# Mutating a nanobody against molybdopterin-guanine dinucleotide biosynthesis protein A

The target is molybdopterin-guanine dinucleotide biosynthesis protein A from Pseudomonadota.

Target sequence: MFEEYRIKDCRVLDGYKVRLSFLDGASGIADLSHLVGKGVFALWNDYEKFKKVSINPETRTICWENGVIDLDPITLRNNLKS

Starting nanobody, numbered sequentially along the chain: QVQLVESGGGSVQAGGSLRLSCAASGVGNDFYIMGWFRQAPGKQREFVAAIKVTGGRTYYADSVKGRFTITRDNAKNTMYLQMDSLKPEDTAVYYCNALDSLNILSGYDYWGQGTQVTVSS

The two are predicted to dock like this:
Amino acid sequence: MFEEYRIKDCRVLDGYKVRLSFLDGASGIADLSHLVGKGVFALWNDYEKFKKVSINPETRTICWENGVIDLDPITLRNNLKS
Amino acid sequence: QVQLVESGGGSVQAGGSLRLSCAASGVGNDFYIMGWFRQAPGKQREFVAAIKVTGGRTYYADSVKGRFTITRDNAKNTMYLQMDSLKPEDTAVYYCNALDSLNILSGYDYWGQGTQVTVSS
């Protein structure tokens, strides 16, 4: 049940996209470009900061800036694209 | 319906201090994260500091670390920015921001009107 929302790995792509794989074996692309510039996502105006994504070991979702940006893994999983 | 109102701006000499407040009101003001941004004339708006509503974790731009402190009062739904050791480079309009969700489909961000901070040498 919860493995389908726990992220195994993340790879940054061009255009504010990330490829995600989950512990249940599913994978896909999350397009985050529509968030750029909104509130704390203005940190991503520097693309090098966007590239420094990591997986939060407690939440098993992707995060930036030591957890300032920590995306909802259920929403990520339910909106993956091939 | 959500309103963010900044206050506490003003003029101060270099080395001085100011404390900014951002009061949130209106229905739907449960936020995920609140923050401060600033914009100097002719420059892009830049990130200053943020605080997560749950847990209170804070983050600062490198240019303000050690000089600025962000805090939040849960009961008043009010965020503060304590600005110490101010420099002329800190001169800007300071904006309060709040993000109601990190849901990649539907989050709204809200901005205050801004408050001017002027630091003279």

All structures here, and all judgments of a mutation's effect on binding, are computed rather than measured.

Step 1. N103R+L105V scores below the starting design, our first baseline. Both mutations are in CDR3, where one adds a positive charge and the other shortens a hydrophobic side chain. Neither design has a reliable placement on the target, so no contact can explain the drop.

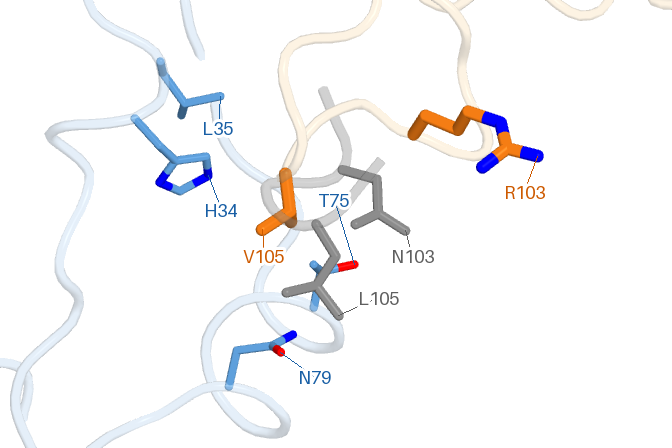
N103R and L105V near target His34, Leu35, Thr75 and Asn79, with old side chains gray, new ones orange and target residues blue. Throughout, dashed lines are the polar contacts of just the one model drawn; the text counts only contacts that most of the models share.

Step 2. With A50S+R57K, predicted affinity is lower than at the start. These are modest CDR2 changes, adding a hydroxyl and exchanging one basic group for another. The binding mode remains uncertain, and we keep the starting sequence.

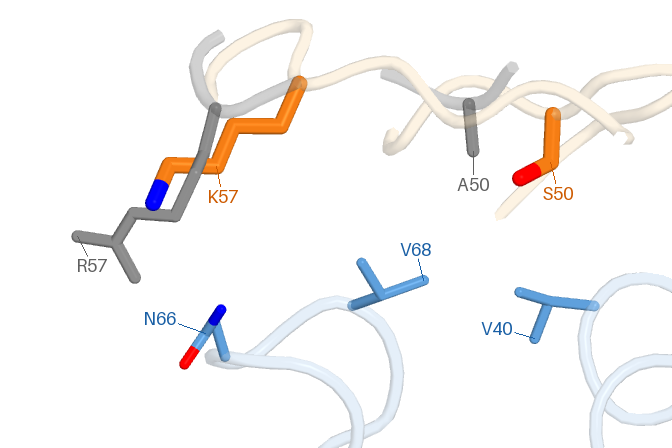
A50S and R57K with target Val40, Asn66 and Val68.

Step 3. L102I+L105F scores about level with the baseline. Two CDR3 leucines change shape while staying hydrophobic, one becoming beta-branched and the other aromatic. The nanobody still finds no convincing orientation, and neither mutation is kept.

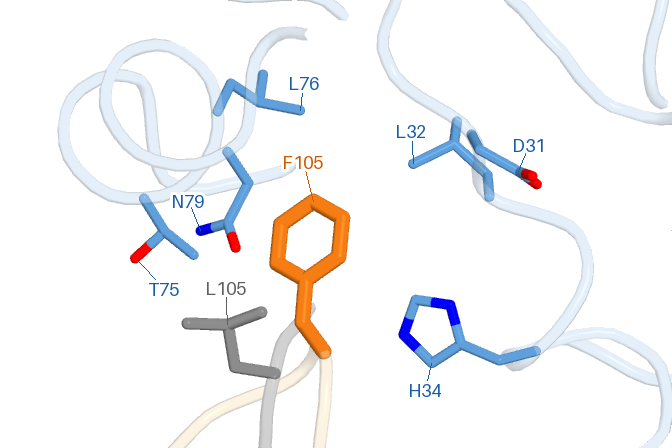
L105F among target Leu32, His34, Thr75, Leu76 and Asn79.

Step 4. K52R+G107P is far superior by the score and becomes the baseline. A defined complex now emerges. In CDR2, Arg52 lies against target Val68, while in CDR3, Pro107 rests on target Leu35 and makes a backbone hydrogen bond to target Lys38. Replacing flexible glycine with proline may hold the loop in a suitable shape, though this step cannot separate the two mutations.

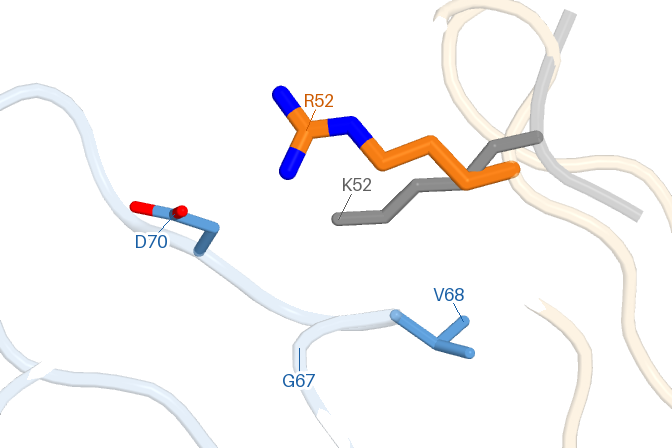
K52R beside target Gly67, Val68 and Asp70.

Step 5. R52L+L102R scores far below the new baseline. Binder Arg52 had covered target Val68, and Leu102 had only grazed the target around Phe41 and Asp70 to Asp72. With the charge moved from CDR2 to CDR3, the complex is no longer well defined. Leucine may be a poor neighbor for target Asp70 at position 52, or arginine may not fit at 102.

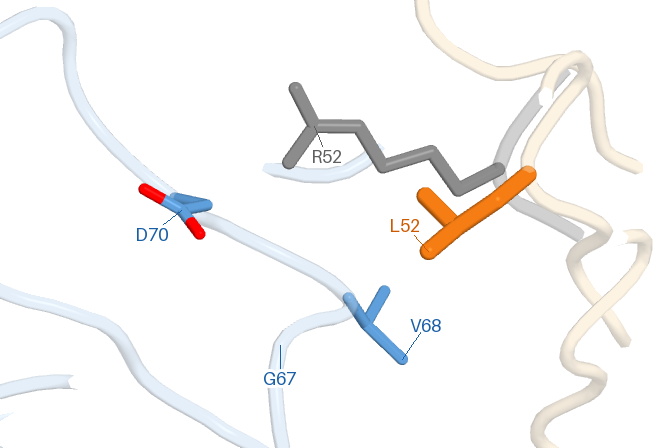
R52L with target Gly67, Val68 and Asp70.

Step 6. R52K+D109E leaves predicted affinity essentially unchanged, and the baseline stands. Both charges are conserved. Binder Lys52 still meets target Val68 and forms a salt bridge with target Asp70, while Glu109 in CDR3, like the aspartate, contacts target Lys38 and hydrogen-bonds to the backbone of target Gly39. Elsewhere, binder Tyr32 gains a hydrogen bond to the Asp70 backbone, and binder Ile104 loses target His34 and Leu76. Since lysine serves here, proline probably made the larger difference in step 4.

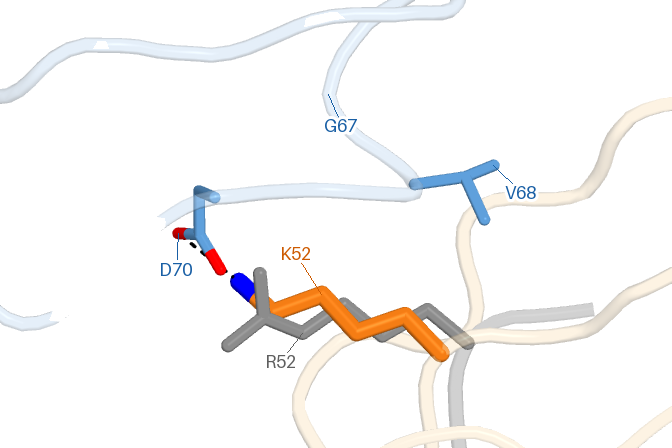
R52K next to target Gly67, Val68 and Asp70.

Step 7. For I33Q+R57Q, predicted affinity is much lower. Ile33 in CDR1 had sat on a hydrophobic patch formed by the target's Val40, Val68 and Ile69. Arg57 in CDR2 had contacted target Gly67 and hydrogen-bonded to the backbone of target Asn66. The mutant cannot be placed with confidence. A polar amide on that greasy patch is a plausible cause, although position 57 may contribute.

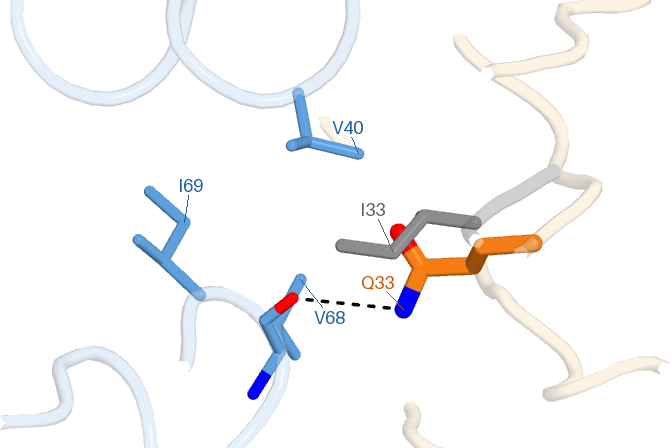
I33Q facing target Val40, Val68 and Ile69.

Step 8. R52Y+N103M is far inferior by the score. In the baseline, Arg52 touches target Val68 and Asn103 touches target Thr75, but the mutant has no dependable binding mode. As in step 5, position 52 loses its positive charge near target Asp70, which suggests that the charge matters. A cost from the methionine cannot be excluded.

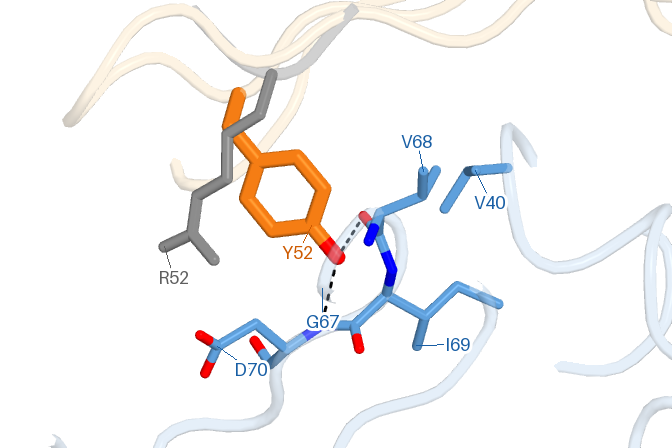
R52Y with target Val40, Val68, Ile69 and Asp70.

Step 9. L102I+L105E roughly ties with the baseline and is not carried forward. Binder position 102 stays marginal, with isoleucine just brushing target Asp72. Binder Leu105 had leaned on target Thr75 and Asn79; glutamate gives up Thr75, hydrogen-bonds to Asn79 and bonds through its backbone to target His34. Binder Tyr32 also picks up the target Asp70 backbone. Polar contacts can apparently stand in for the leucine's packing.

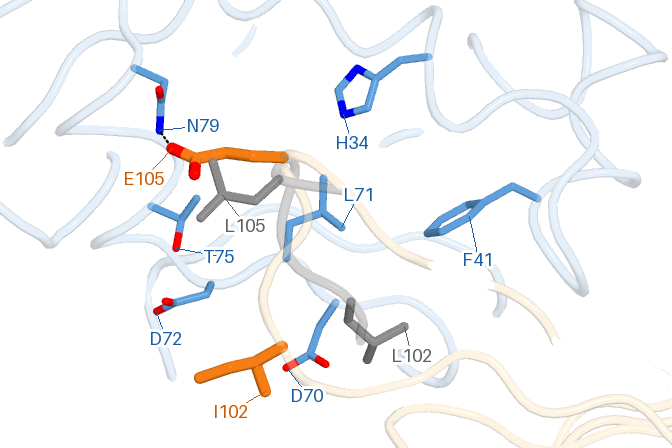
L102I and L105E near target His34, Phe41, Asp72, Thr75 and Asn79.

Step 10. L99I+L105P scores below the baseline. In CDR3, Ile99 keeps the leucine's contact with target Phe41 and adds target Gly39. Binder Pro105 loses target Thr75 and Asn79 but makes a backbone hydrogen bond to target His34, and binder Tyr32 again bonds to the target Asp70 backbone. These contacts do not clearly explain the decline. Beta-branching at 99 or rigidity at 105 may strain the loop.

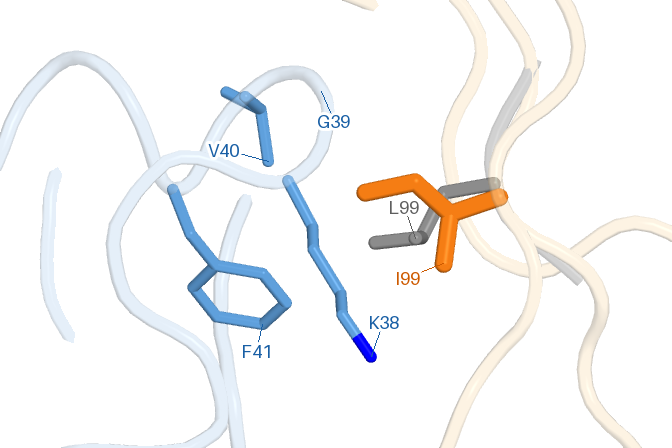
L99I alongside target Lys38, Gly39, Val40 and Phe41.

Step 11. L99V+P107L gives lower predicted affinity. Binder Leu107 retains the proline's contact with target Leu35 and its backbone bond to target Lys38, and adds packing against Lys38 and target Phe41. Binder Val99, however, only skims the Phe41 ring that leucine had engaged. The shorter side chain at 99 seems the likelier cause.

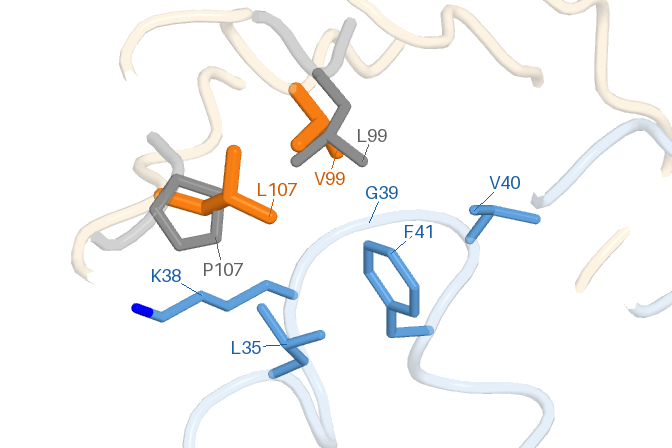
L99V and P107L with target Leu35, Lys38, Gly39 and Phe41.

Step 12. L102V+D109K falls far below the baseline in score. Binder Asp109 had lain against target Lys38 and hydrogen-bonded to the backbone of target Gly39, whereas Leu102 made only glancing contact. The mutant's orientation is unresolved. I suspect the charge reversal, which would put two lysines side by side and remove a hydrogen-bond acceptor.

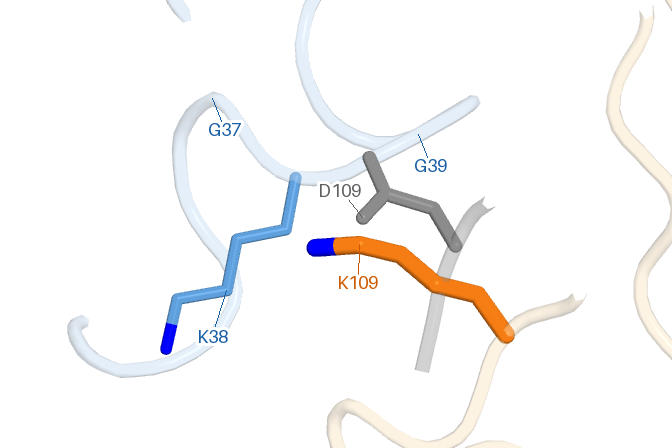
D109K beside target Gly37, Lys38 and Gly39.

Step 13. With R57Y+D109G, predicted affinity is sharply lower. Both original residues hydrogen-bond to the target's backbone, binder Arg57 at Asn66 and binder Asp109 at Gly39. With a bulky ring at one site and no side chain at the other, no trustworthy complex emerges. Either change could be responsible.

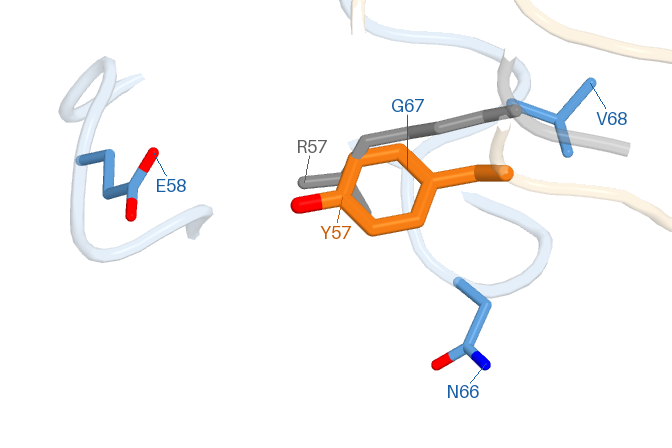
R57Y near target Glu58, Asn66, Gly67 and Val68.

Step 14. R52L+R57Y also scores far below the baseline. It removes both CDR2 arginines that lie along the target from Asn66 to Val68, and the docking again becomes uncertain. Each mutation has appeared in an earlier large loss, but never alone, so we cannot divide the blame.

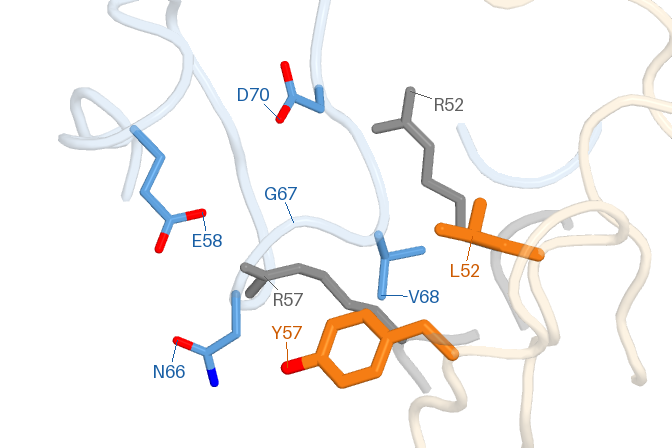
R52L and R57Y with target Asn66, Gly67, Val68 and Asp70.

Step 15. R57N+L105G has higher predicted affinity, and both mutations enter the baseline. Binder Asn57 preserves the hydrogen bond to the target Asn66 backbone and the contact with target Gly67, and also reaches target Val68. Position 57 therefore seems not to need a charge. Binder Gly105 abandons target Thr75 and Asn79 and scarcely meets target His34. The gain could reflect a closer CDR2 fit, a more relaxed CDR3 backbone, or both.

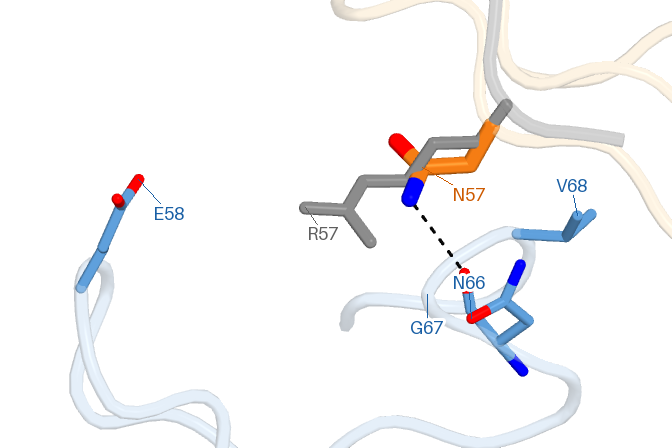
R57N among target Glu58, Asn66, Gly67 and Val68.

Step 16. L102G+S106E makes no appreciable difference to the score and is set aside. In this baseline, binder Leu102 does sit against target Phe41, while glycine manages only a faint contact with target Leu71. Neither serine nor glutamate at CDR3 position 106 engages the target consistently. Both side chains look dispensable, unless their effects cancel.

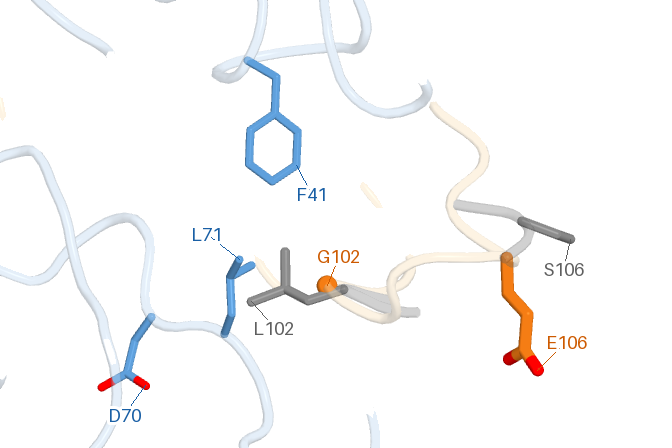
L102G and S106E with target Phe41, Asp70 and Leu71.

Step 17. T58R+D109W is greatly inferior by the score. Thr58 in CDR2 had been at the fringe of the interface, while binder Asp109 held its usual contacts with target Lys38 and Gly39. The mutant has no credible placement. Arg58 may play a part, but lysine, glycine and tryptophan at 109 have all accompanied large losses and glutamate has not, pointing to a need for a carboxylate.

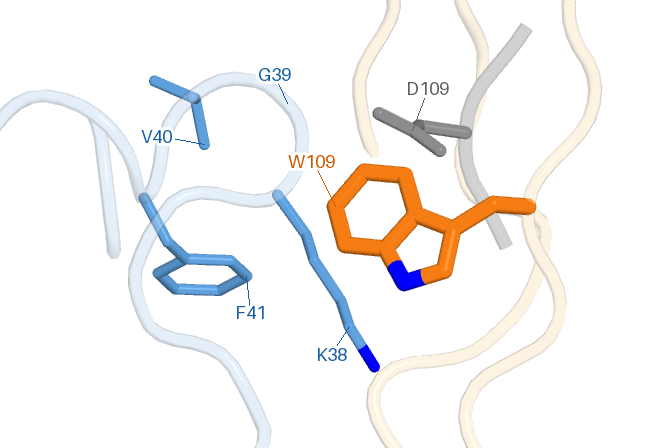
D109W next to target Lys38, Gly39, Val40 and Phe41.

Step 18. G55S+P107Y scores above the baseline and replaces it. Position 55 in CDR2 has no persistent target contact before or after. Binder Pro107 by now touches only target Leu35; tyrosine keeps that contact, extends to target Phe41 and restores the backbone hydrogen bond to target Lys38. Binder Tyr32 also meets Phe41, and binder Arg52 turns a simple contact with target Asp70 into a salt bridge, although binder Asn57 slips off target Gly67 and Val68. Fuller coverage of the hydrophobic patch is a reasonable explanation, but serine could act indirectly.

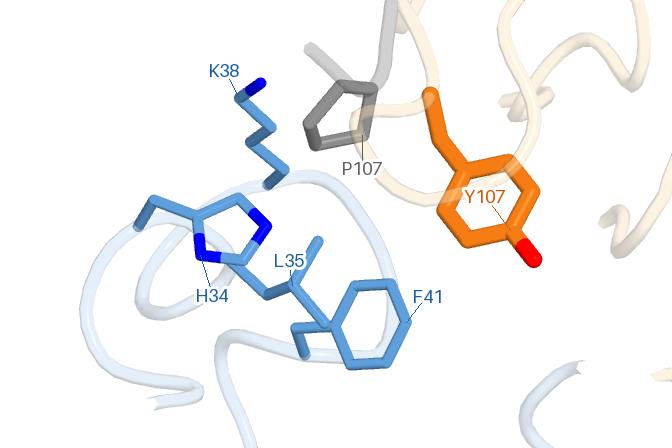
P107Y facing target His34, Leu35, Lys38 and Phe41.

Step 19. With T58F+Y59L, predicted affinity is higher, and the pair is kept. In CDR2, Thr58 had made a backbone hydrogen bond to target Asn66, whereas Phe58 merely grazes target Val68. Binder Leu59 stays against target Glu65 and Val68, but loses the tyrosine's contact with target Leu43 and its hydrogen bonds to target Lys49 and Glu65. Binder Asn57 regains Val68. The loop may be better seated, but with so much lost, the contacts do not account for the improvement.

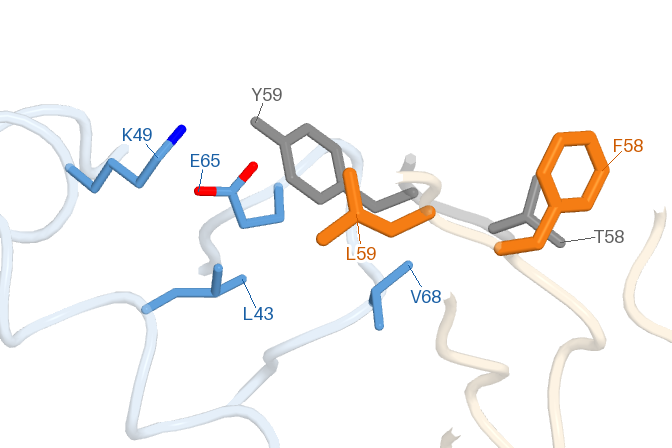
T58F and Y59L near target Leu43, Lys49, Glu65 and Val68.

The design from step 19 is the best overall, scoring far above the start with a confidently modelled interface. Relative to the starting nanobody, it carries K52R+G55S+R57N+T58F+Y59L+L105G+G107Y.

Final sequence: QVQLVESGGGSVQAGGSLRLSCAASGVGNDFYIMGWFRQAPGKQREFVAAIRVTSGNFLYADSVKGRFTITRDNAKNTMYLQMDSLKPEDTAVYYCNALDSLNIGSYYDYWGQGTQVTVSS

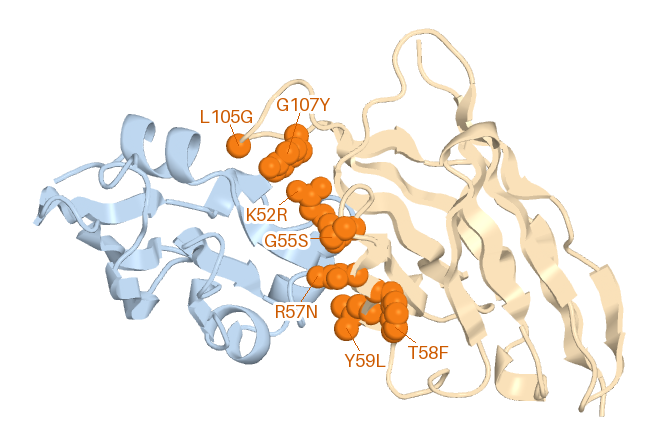
The final complex, with the target pale blue, the binder pale orange and side chains that differ from the start as orange spheres.

The predictions favor a binder that covers two neighboring hydrophobic surfaces, though paired mutations make each preference an inference. On the target's helical side, binder Tyr107 spans Leu35 and Phe41, and binder Leu99 and Tyr32 join it around Phe41. On the strand side, binder Ile33 covers target Val68 and Ile69 along with nearby Val40, and binder Leu59 also meets Val68. The framework's Phe37 and Phe47, never varied, rest on target Gly39 and Leu43 respectively.

Around this core, the favored polar groups are a basic side chain at binder position 52 near target Asp70, an acidic one at 109 by target Lys38 and Gly39, and asparagine or arginine at 57 bonding to the backbone of target Asn66. The CDR3 backbone adds hydrogen bonds to target His34 and Lys38, while the side chains at binder positions 102, 105 and 106 appear more negotiable. The predictions argue against removing the charge at binder position 52 or 109, making 33 polar, placing tyrosine or glutamine at 57, or exchanging Leu99 for a beta-branched residue.